# Side-chain swaps in a nanobody modelled against GreA

The starting design is a nanobody of 114 residues, set against transcription elongation factor GreA from the Terrabacteria group, possibly a single domain of that protein. All structures and binding outcomes here are predicted, and none is measured.

Target sequence: MDSDEVSIGKTVTFVELPDGDEEEYTIVGSAEADPFSGKISNDSPIAQALIGKVKGDEVTITTPGGDMLVKIVRVEQA

Starting nanobody: QVQLVESGGGLVQVGGSLRLSCVVSGSTFRGKLVGWYRQAPGKRREMVADISDLVGTNYAGSVKGRFTISRDNAKKTSYLQMNNVKPEDTGVYYCRLGRRNSYWGQGTQVTVSS

A model of the two together, with the target as the first chain:
């Protein structure tokens, strides 16, 4: 698989800038979501913002708590 | 250094309401996953609800429609609003912060009486 775009079925690692910890989630369908097990819905705010992006992208995510800036560190086939 | 302190537990009548709070100190809060769990005597600890700004909210089927999880980032606090409580809601309620490096509170007892 040559594609490194974030999509459903991928495991994405990202970090909140400037000082956040790395977070790793696998993007799944909404019926399979289990965030504490590392599975997030493709409908989630983070998945919606990251789908179509690639490693190295800095992405602004709009959330109810305000905007968050994250950087994609790694994209892997799940 | 990281502390999670649950409060708001106590005795509540069947059909009543109770609001639990989890205050976090010593850690960042925004962007982290917060979960509420409960454990009745002789049972395994079970997820009740979780929330993060990034992933939204999730509820266990047994509490959906009755409980509401929320958070206040400025106060580093999560709330669990428990409505229409049932005897099976009795247990110790714990909050959990973070997925990869989880921190847990000491718990607050909720007892539902008929």

Residues are numbered sequentially along each chain, without an antibody numbering scheme. All three binding loops meet the target. In CDR1, Arg30 forms a salt bridge with target Glu16. In CDR2, Leu54 sits among target Phe14, Ile46, Ile61 and Met68, while Val55 rests on target Pro35 and Ile40. Target Phe36 is surrounded by the nanobody's Leu33, Asp50 and, from CDR3, Arg96 and Arg99.

Each round alters the nanobody and compares it with the reference, the best design so far.

## Round 1

Swapping arginine 30 to glutamate and lysine 32 to tyrosine in CDR1 is predicted to weaken binding, and no reliable pose emerges. Arg30 pairs with target Glu16, and Lys32 grazes target Asp21. Removing positive charges beside these acids, and adding a negative one, is a plausible cause, though the swaps cannot be separated.

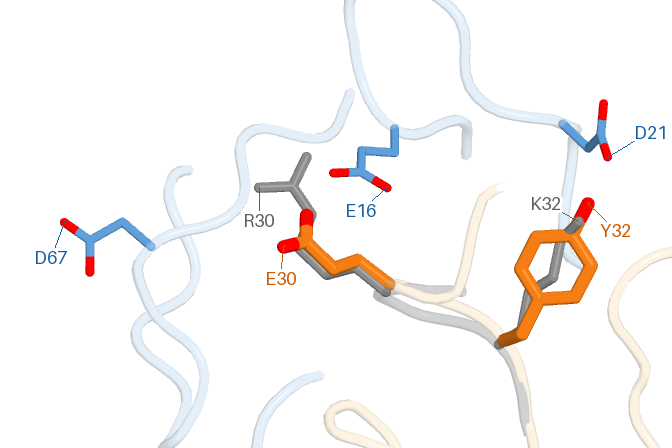
Arginine 30 to glutamate and lysine 32 to tyrosine, overlaid on the earlier pose, with old side chains gray, new ones orange, and target Glu16, Asp21 and Asp67 blue. These views use one predicted model apiece and draw its polar contacts as dashes; the discussion ignores those that don't recur across predictions.

## Round 2

Glycine 31 to histidine in CDR1 leaves predicted binding about the same. Glycine grazes target Met68; histidine only brushes that residue and target Glu16, while nanobody Arg30 gains a hydrogen bond to the target's Gly65 backbone. The ring seems tolerated but little used, and the reference stands.

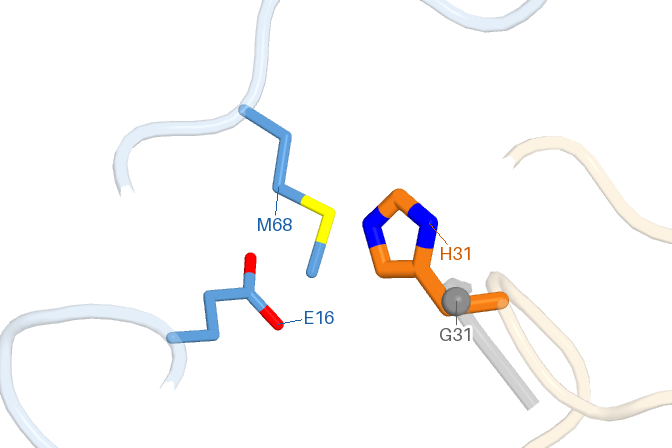
Glycine 31 to histidine, with target Glu16 and Met68.

## Round 3

With glycine 56 to arginine in CDR2, predicted binding is weaker. Glycine lies just within reach of target Pro45, and the variant has no dependable pose. A long side chain may not fit here, but no contacts are available to confirm this.

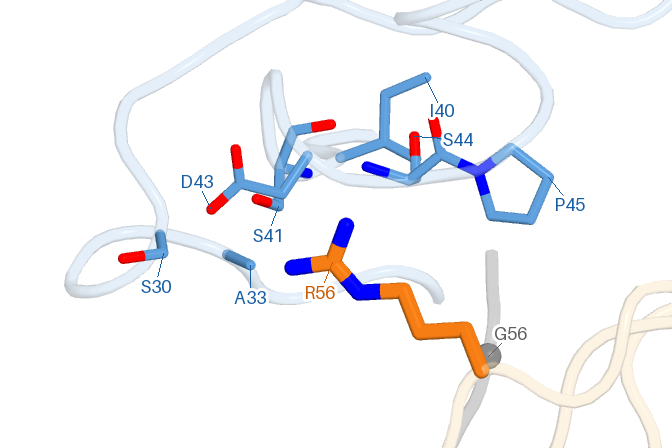
Glycine 56 to arginine, overlaid on the earlier pose near target Ile40, Asp43 and Pro45.

## Round 4

Aspartate 50 to tyrosine in CDR2 is predicted to strengthen binding. Aspartate lies against target Phe36, whereas tyrosine packs against Pro35 and, in later models, both. An aromatic ring probably suits this nonpolar helical patch better than a carboxylate, which is costly to shield from water. Tyr50 enters the reference.

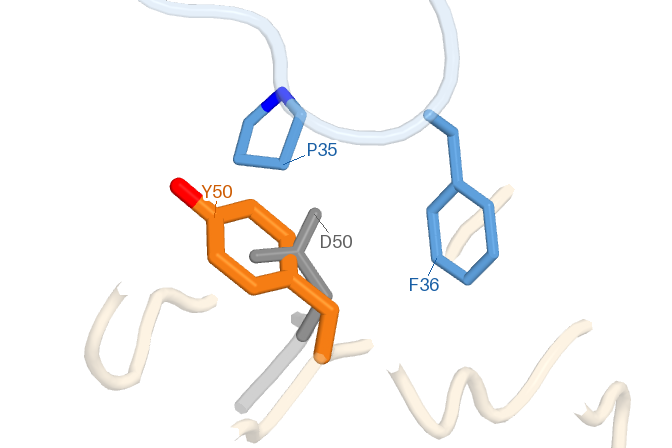
Aspartate 50 to tyrosine, with target Pro35 and Phe36.

## Round 5

The variant with arginine 99 to valine in CDR3 is predicted to bind better and becomes the reference. Arginine hydrogen-bonds to the target's Glu24 backbone and reaches its Tyr25, Phe36 and Gly38. Valine keeps both aromatic contacts and bonds through its own backbone to target Glu23. Nanobody Arg100 also gains a backbone bond to Glu23 and a salt bridge with target Glu22. A short, branched residue may let the loop settle along this strand.

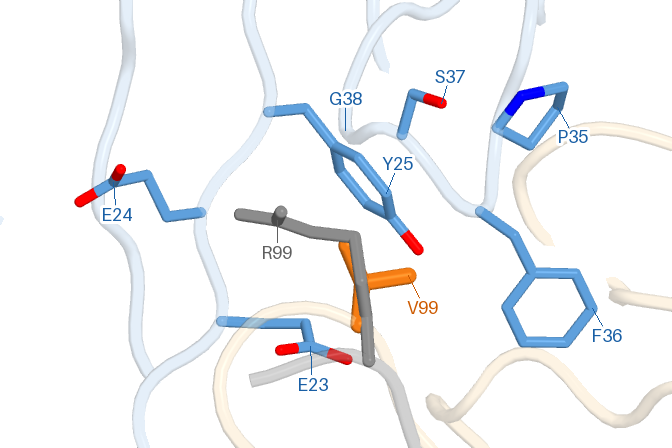
Arginine 99 to valine, with target Glu23, Glu24, Tyr25 and Phe36.

## Round 6

Leucine 33 to isoleucine in CDR1 scores level with the reference and is not kept. Leucine touches target Pro35 and Phe36, isoleucine only Phe36, and nanobody Arg100 loses its backbone bond to target Glu23. Similar size and nonpolar character apparently suffice.

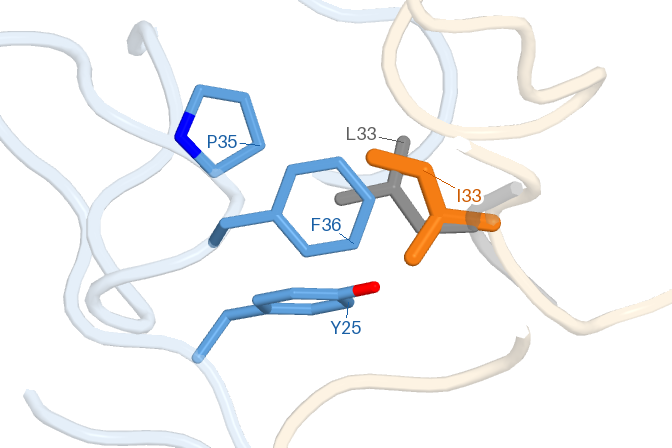
Leucine 33 to isoleucine, with target Tyr25, Pro35 and Phe36.

## Round 7

Glycine 31 to histidine, now alongside Tyr50 and Val99, is predicted to weaken binding. The ring packs against target Met68, which glycine only grazes. Nanobody Arg30 gains a bond to the target's Gly65 backbone but loses its Glu16 salt bridge and Asp67 backbone bond, and nanobody Tyr50 leaves target Phe36. These losses probably outweigh the added packing.

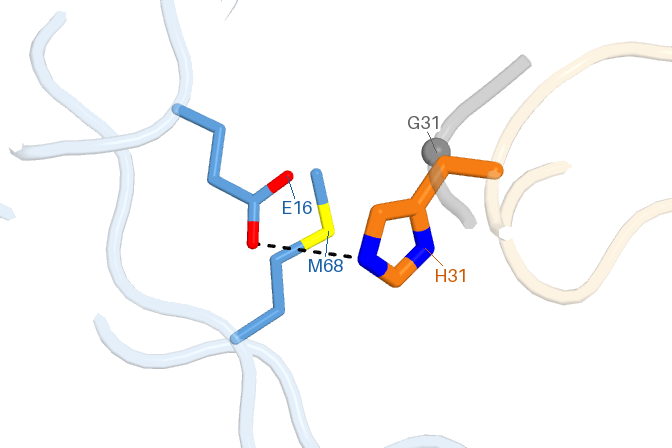
Glycine 31 to histidine, beside target Glu16 and Met68.

## Round 8

After swapping arginine 100 to leucine in CDR3, predicted binding is stronger. Arginine forms a salt bridge with target Glu22 but also approaches the like-charged target Arg74. Leucine keeps the backbone bond to target Glu23 and lies along Glu22, Glu23 and Glu24. Relief of repulsion and packing against the glutamates' carbon chains may more than repay the lost ion pair. Leu100 is carried forward.

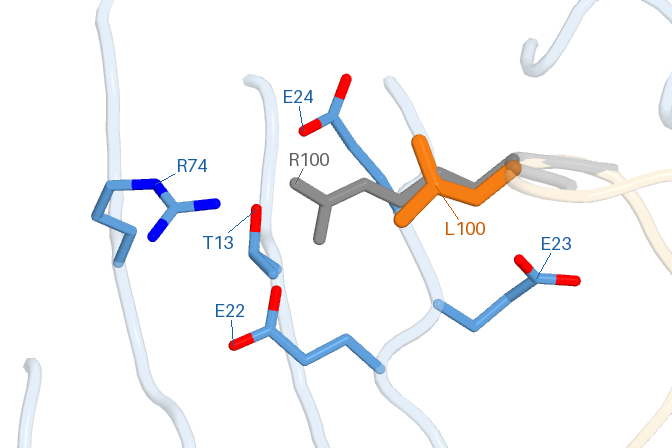
Arginine 100 to leucine, with target Glu22, Glu23, Glu24 and Arg74.

## Round 9

Arginine 96 to glutamine in CDR3 is predicted to bind worse. Both residues touch target Phe36, but nanobody Val99 loses its contact with that ring. Arginine's longer, cationic side chain may cover an aromatic face better and help position the loop.

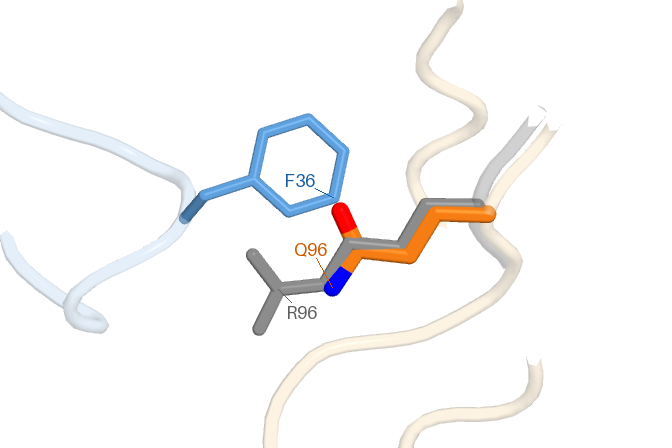
Arginine 96 to glutamine, with target Phe36.

## Round 10

Glycine 98 to leucine in CDR3 is predicted to weaken binding sharply. Leucine packs against target Phe36, where glycine only skims Phe36 and Glu23. However, nanobody Arg30 leaves target Met68, Tyr50 leaves Phe36, and Lys32 loses a salt bridge with target Asp21. Such scattered losses suggest that added bulk shifts the whole nanobody.

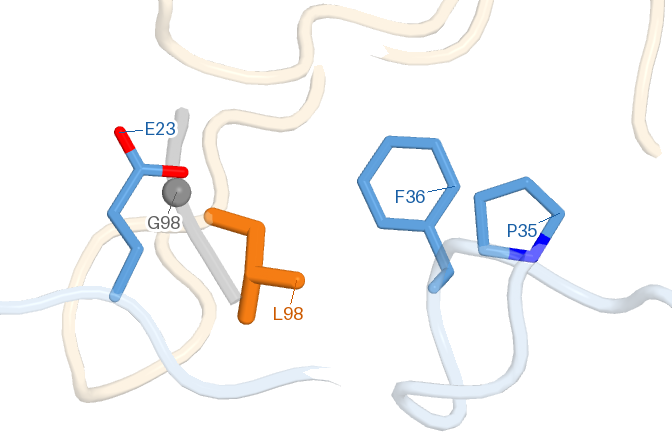
Glycine 98 to leucine, with target Glu23, Pro35 and Phe36.

## Round 11

With leucine 54 to phenylalanine in CDR2, the design scores far below the reference. The ring retains leucine's contacts with target Phe14, Ile46, Ile61 and Met68, keeps the backbone bond to Ile46, and adds Val70. Yet nanobody Val99 and Leu100 both lose their backbone bonds to target Glu23. Filling this pocket further seems to disturb the seating of CDR3.

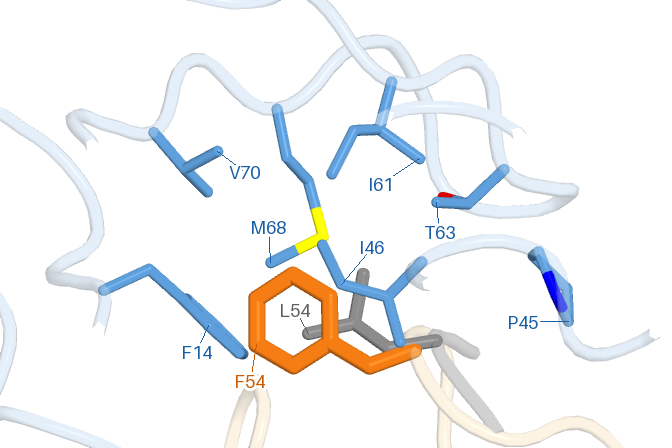
Leucine 54 to phenylalanine, among target Phe14, Ile46, Ile61, Met68 and Val70.

## Round 12

Together, leucine 33 to tryptophan and glycine 98 to tyrosine are predicted to bind far worse, with no trustworthy pose. Both original residues border target Phe36, so two large rings may overcrowd it. That would agree with round 10, but neither swap can be blamed individually.

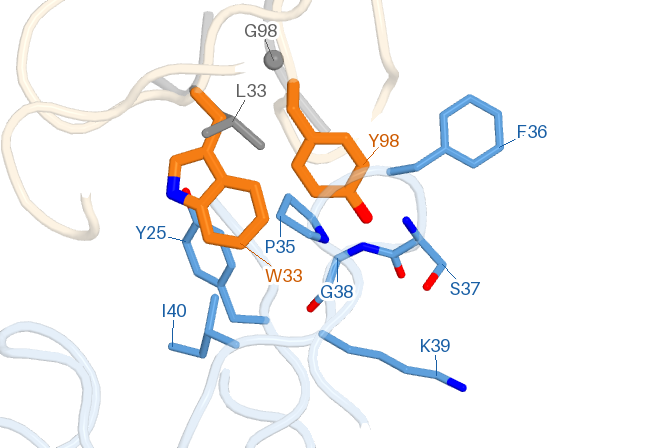
Leucine 33 to tryptophan and glycine 98 to tyrosine, with target Tyr25, Pro35 and Phe36.

## Round 13

Predicted binding is much weaker with valine 99 to lysine. Lysine gains a salt bridge with target Glu23 and, like the original arginine, reaches the target's Glu24 backbone and Gly38. Nanobody positions 99 and 100 both lose their backbone bonds to Glu23, and Leu100 moves off target Glu22 and Glu23 to touch Ser37. The ion pair apparently cannot compensate for the displaced loop.

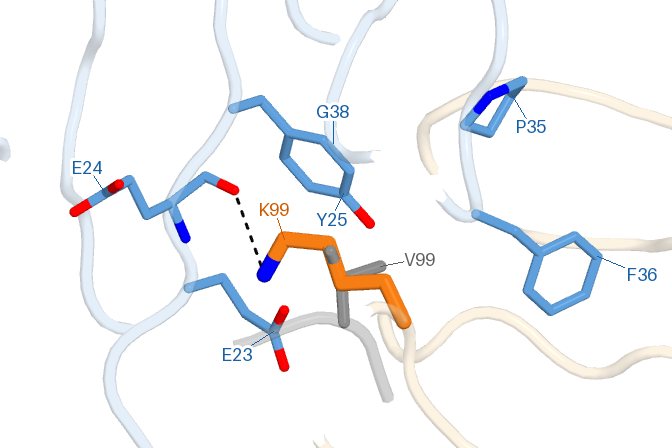
Valine 99 to lysine, with target Glu23, Glu24, Tyr25 and Phe36.

## Round 14

Leucine 54 to tyrosine is predicted to weaken binding greatly. The pocket contacts persist, and nanobody Thr28 and Asp53 gain contacts with target Asp21 and Met68, respectively. But the nanobody loses Tyr50's contact with target Phe36, Val55's with Tyr25, and Val99's backbone bond to Glu23. As with phenylalanine, the ring seems too large for the surrounding fit.

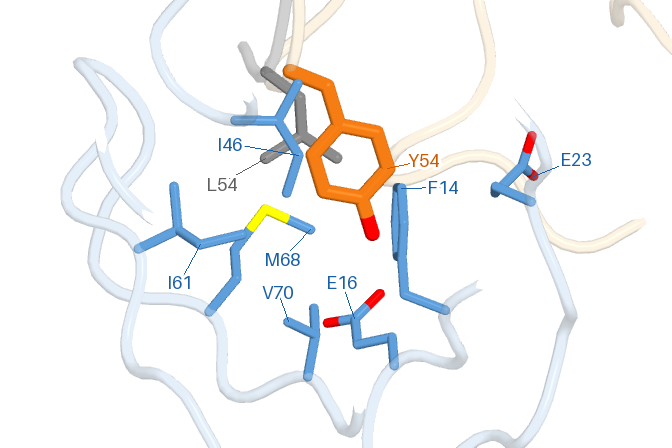
Leucine 54 to tyrosine, among target Phe14, Ile46, Ile61 and Met68.

## Round 15

Combining glycine 31 to histidine with aspartate 53 to glutamate is predicted to strengthen binding, and both enter the reference. Where glycine makes only glancing contact, His31 packs against target Phe14, Glu16, Gly20 and Met68 and bonds to the Asp21 backbone. In CDR2, the longer Glu53 adds a hydrogen bond to aspartate's packing against target Thr63. Nanobody Arg30 also bonds to Thr63, and Thr28 engages target Gly20 and Asp21.

Histidine alone brings no gain in earlier references, and glutamate is never tested alone, so the credit cannot be divided.

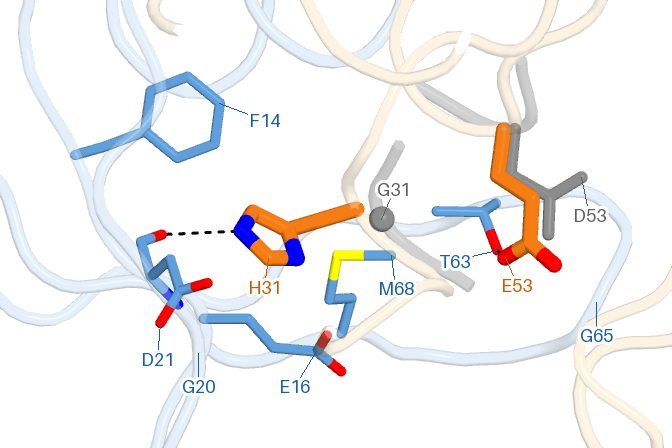
Glycine 31 to histidine and aspartate 53 to glutamate, with target Phe14, Glu16, Asp21, Thr63 and Met68.

## Round 16

Arginine 30 to histidine is predicted to bind much worse. Histidine keeps contact with target Thr63 and Met68 but loses the Glu16 salt bridge and the bonds to the Gly66 and Asp67 backbone. New hydrogen bonds from nanobody Thr28, His31 and Glu53 do not make up the difference. The site appears to need arginine's reach, charge and multiple donors.

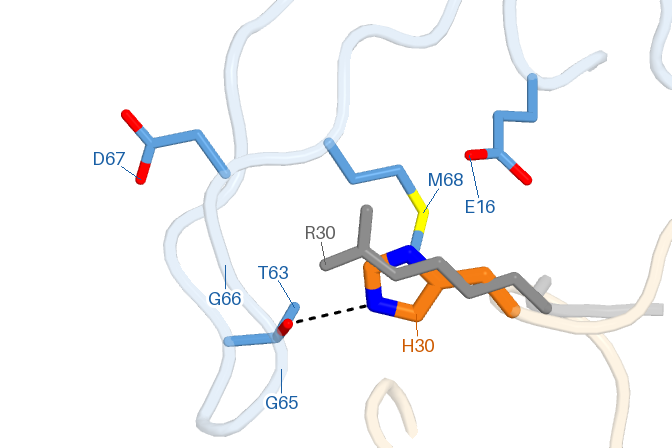
Arginine 30 to histidine, with target Glu16, Thr63, Gly66, Asp67 and Met68.

## Round 17

Valine 55 to asparagine in CDR2 scores far below the reference. Valine packs against target Tyr25, Pro35 and Ile40, whereas asparagine lies against Pro64 in an altered pose. Nanobody Arg30 loses its bonds to target Thr63 and Gly66, although Lys32 gains a salt bridge with target Glu23. A polar amide is probably ill suited to valine's nonpolar seat.

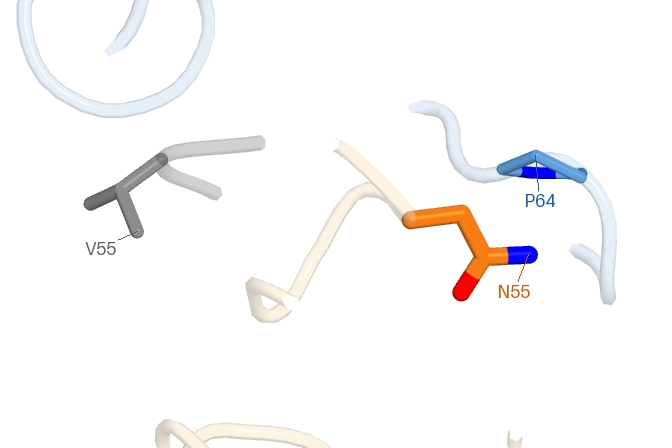
Valine 55 to asparagine beside target Pro64, with the old nanobody overlaid on the new pose.

## Round 18

Swapping valine 99 to tyrosine makes predicted binding far weaker. Tyrosine spreads across target Glu24, Tyr25, Phe36, Ser37 and Gly38, but trades the backbone bond to Glu23 for a bond to the Glu24 backbone. Nanobody Thr28 and Arg30 also lose contacts. Arginine and lysine make the same trade, suggesting that side-chain size governs how this loop sits.

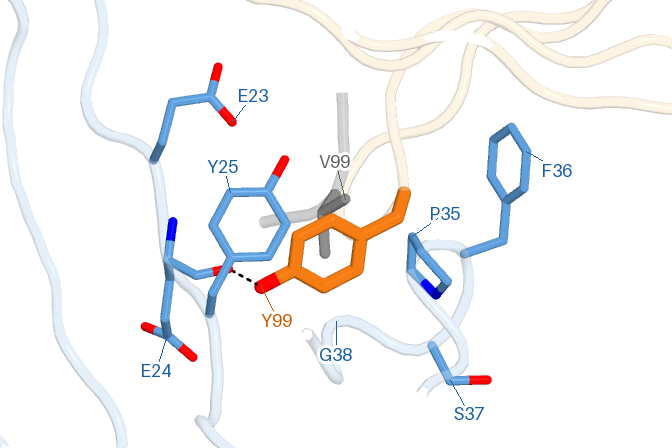
Valine 99 to tyrosine, with target Glu23, Glu24, Tyr25, Phe36 and Gly38.

## Round 19

Arginine 30 to histidine with arginine 96 to leucine is predicted to weaken binding severely, leaving the pose uncertain. The swaps remove the arginines engaging target Glu16 and Phe36, respectively. His30 is already unfavorable alone, so the effect of Leu96 remains unknown.

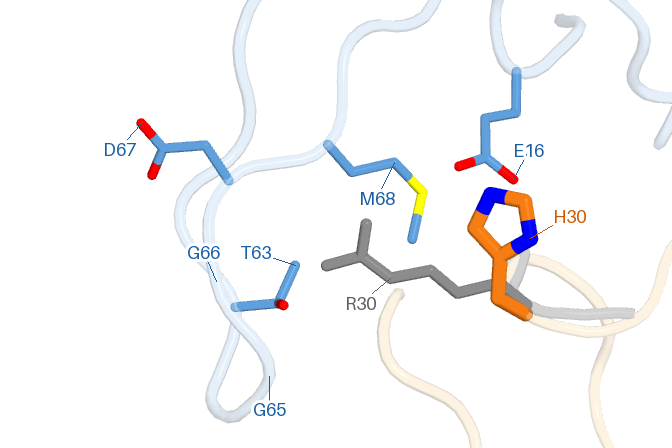
Arginine 30 to histidine, overlaid on the earlier pose with target Glu16, Thr63, Gly66 and Asp67.

## The resulting design

The best design is that of round 15, carrying His31, Tyr50, Glu53, Val99 and Leu100. It is predicted to bind far better than the start, with a confidently modelled interface.

Final nanobody: QVQLVESGGGLVQVGGSLRLSCVVSGSTFRHKLVGWYRQAPGKRREMVAYISELVGTNYAGSVKGRFTISRDNAKKTSYLQMNNVKPEDTGVYYCRLGVLNSYWGQGTQVTVSS

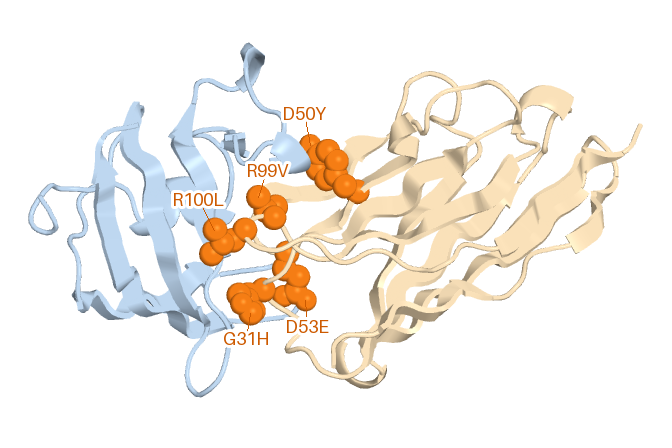
The whole final complex, with the target pale blue, the nanobody pale orange, and side chains that differ from the start as orange spheres.

## What the predictions favor against GreA

The modelled interface rests on two nonpolar regions. For the target pocket of Phe14, Ile46, Ile61 and Met68, the predictions favor leucine at nanobody position 54 over aromatic rings. Around target Pro35 and Phe36, they favor Tyr50, leucine or isoleucine at 33, nonpolar Val55 and Arg96, with Gly98 leaving room.

Along the target's Glu22 to Tyr25 stretch, nanobody Val99 and Leu100 are preferred despite the acidic surface, apparently because they combine packing with backbone bonds to Glu23. Positive charge is favored at nanobody Arg30, which links target Glu16 to the Thr63 to Asp67 region. Nanobody His31 is supported only in company with Glu53.

The predictions argue against shortening Arg30 or Arg96, enlarging positions 54, 98 or 99, making position 55 polar, and placing arginine at 56. An extra contact or salt bridge appears to be worth little when it unseats the rest of the interface.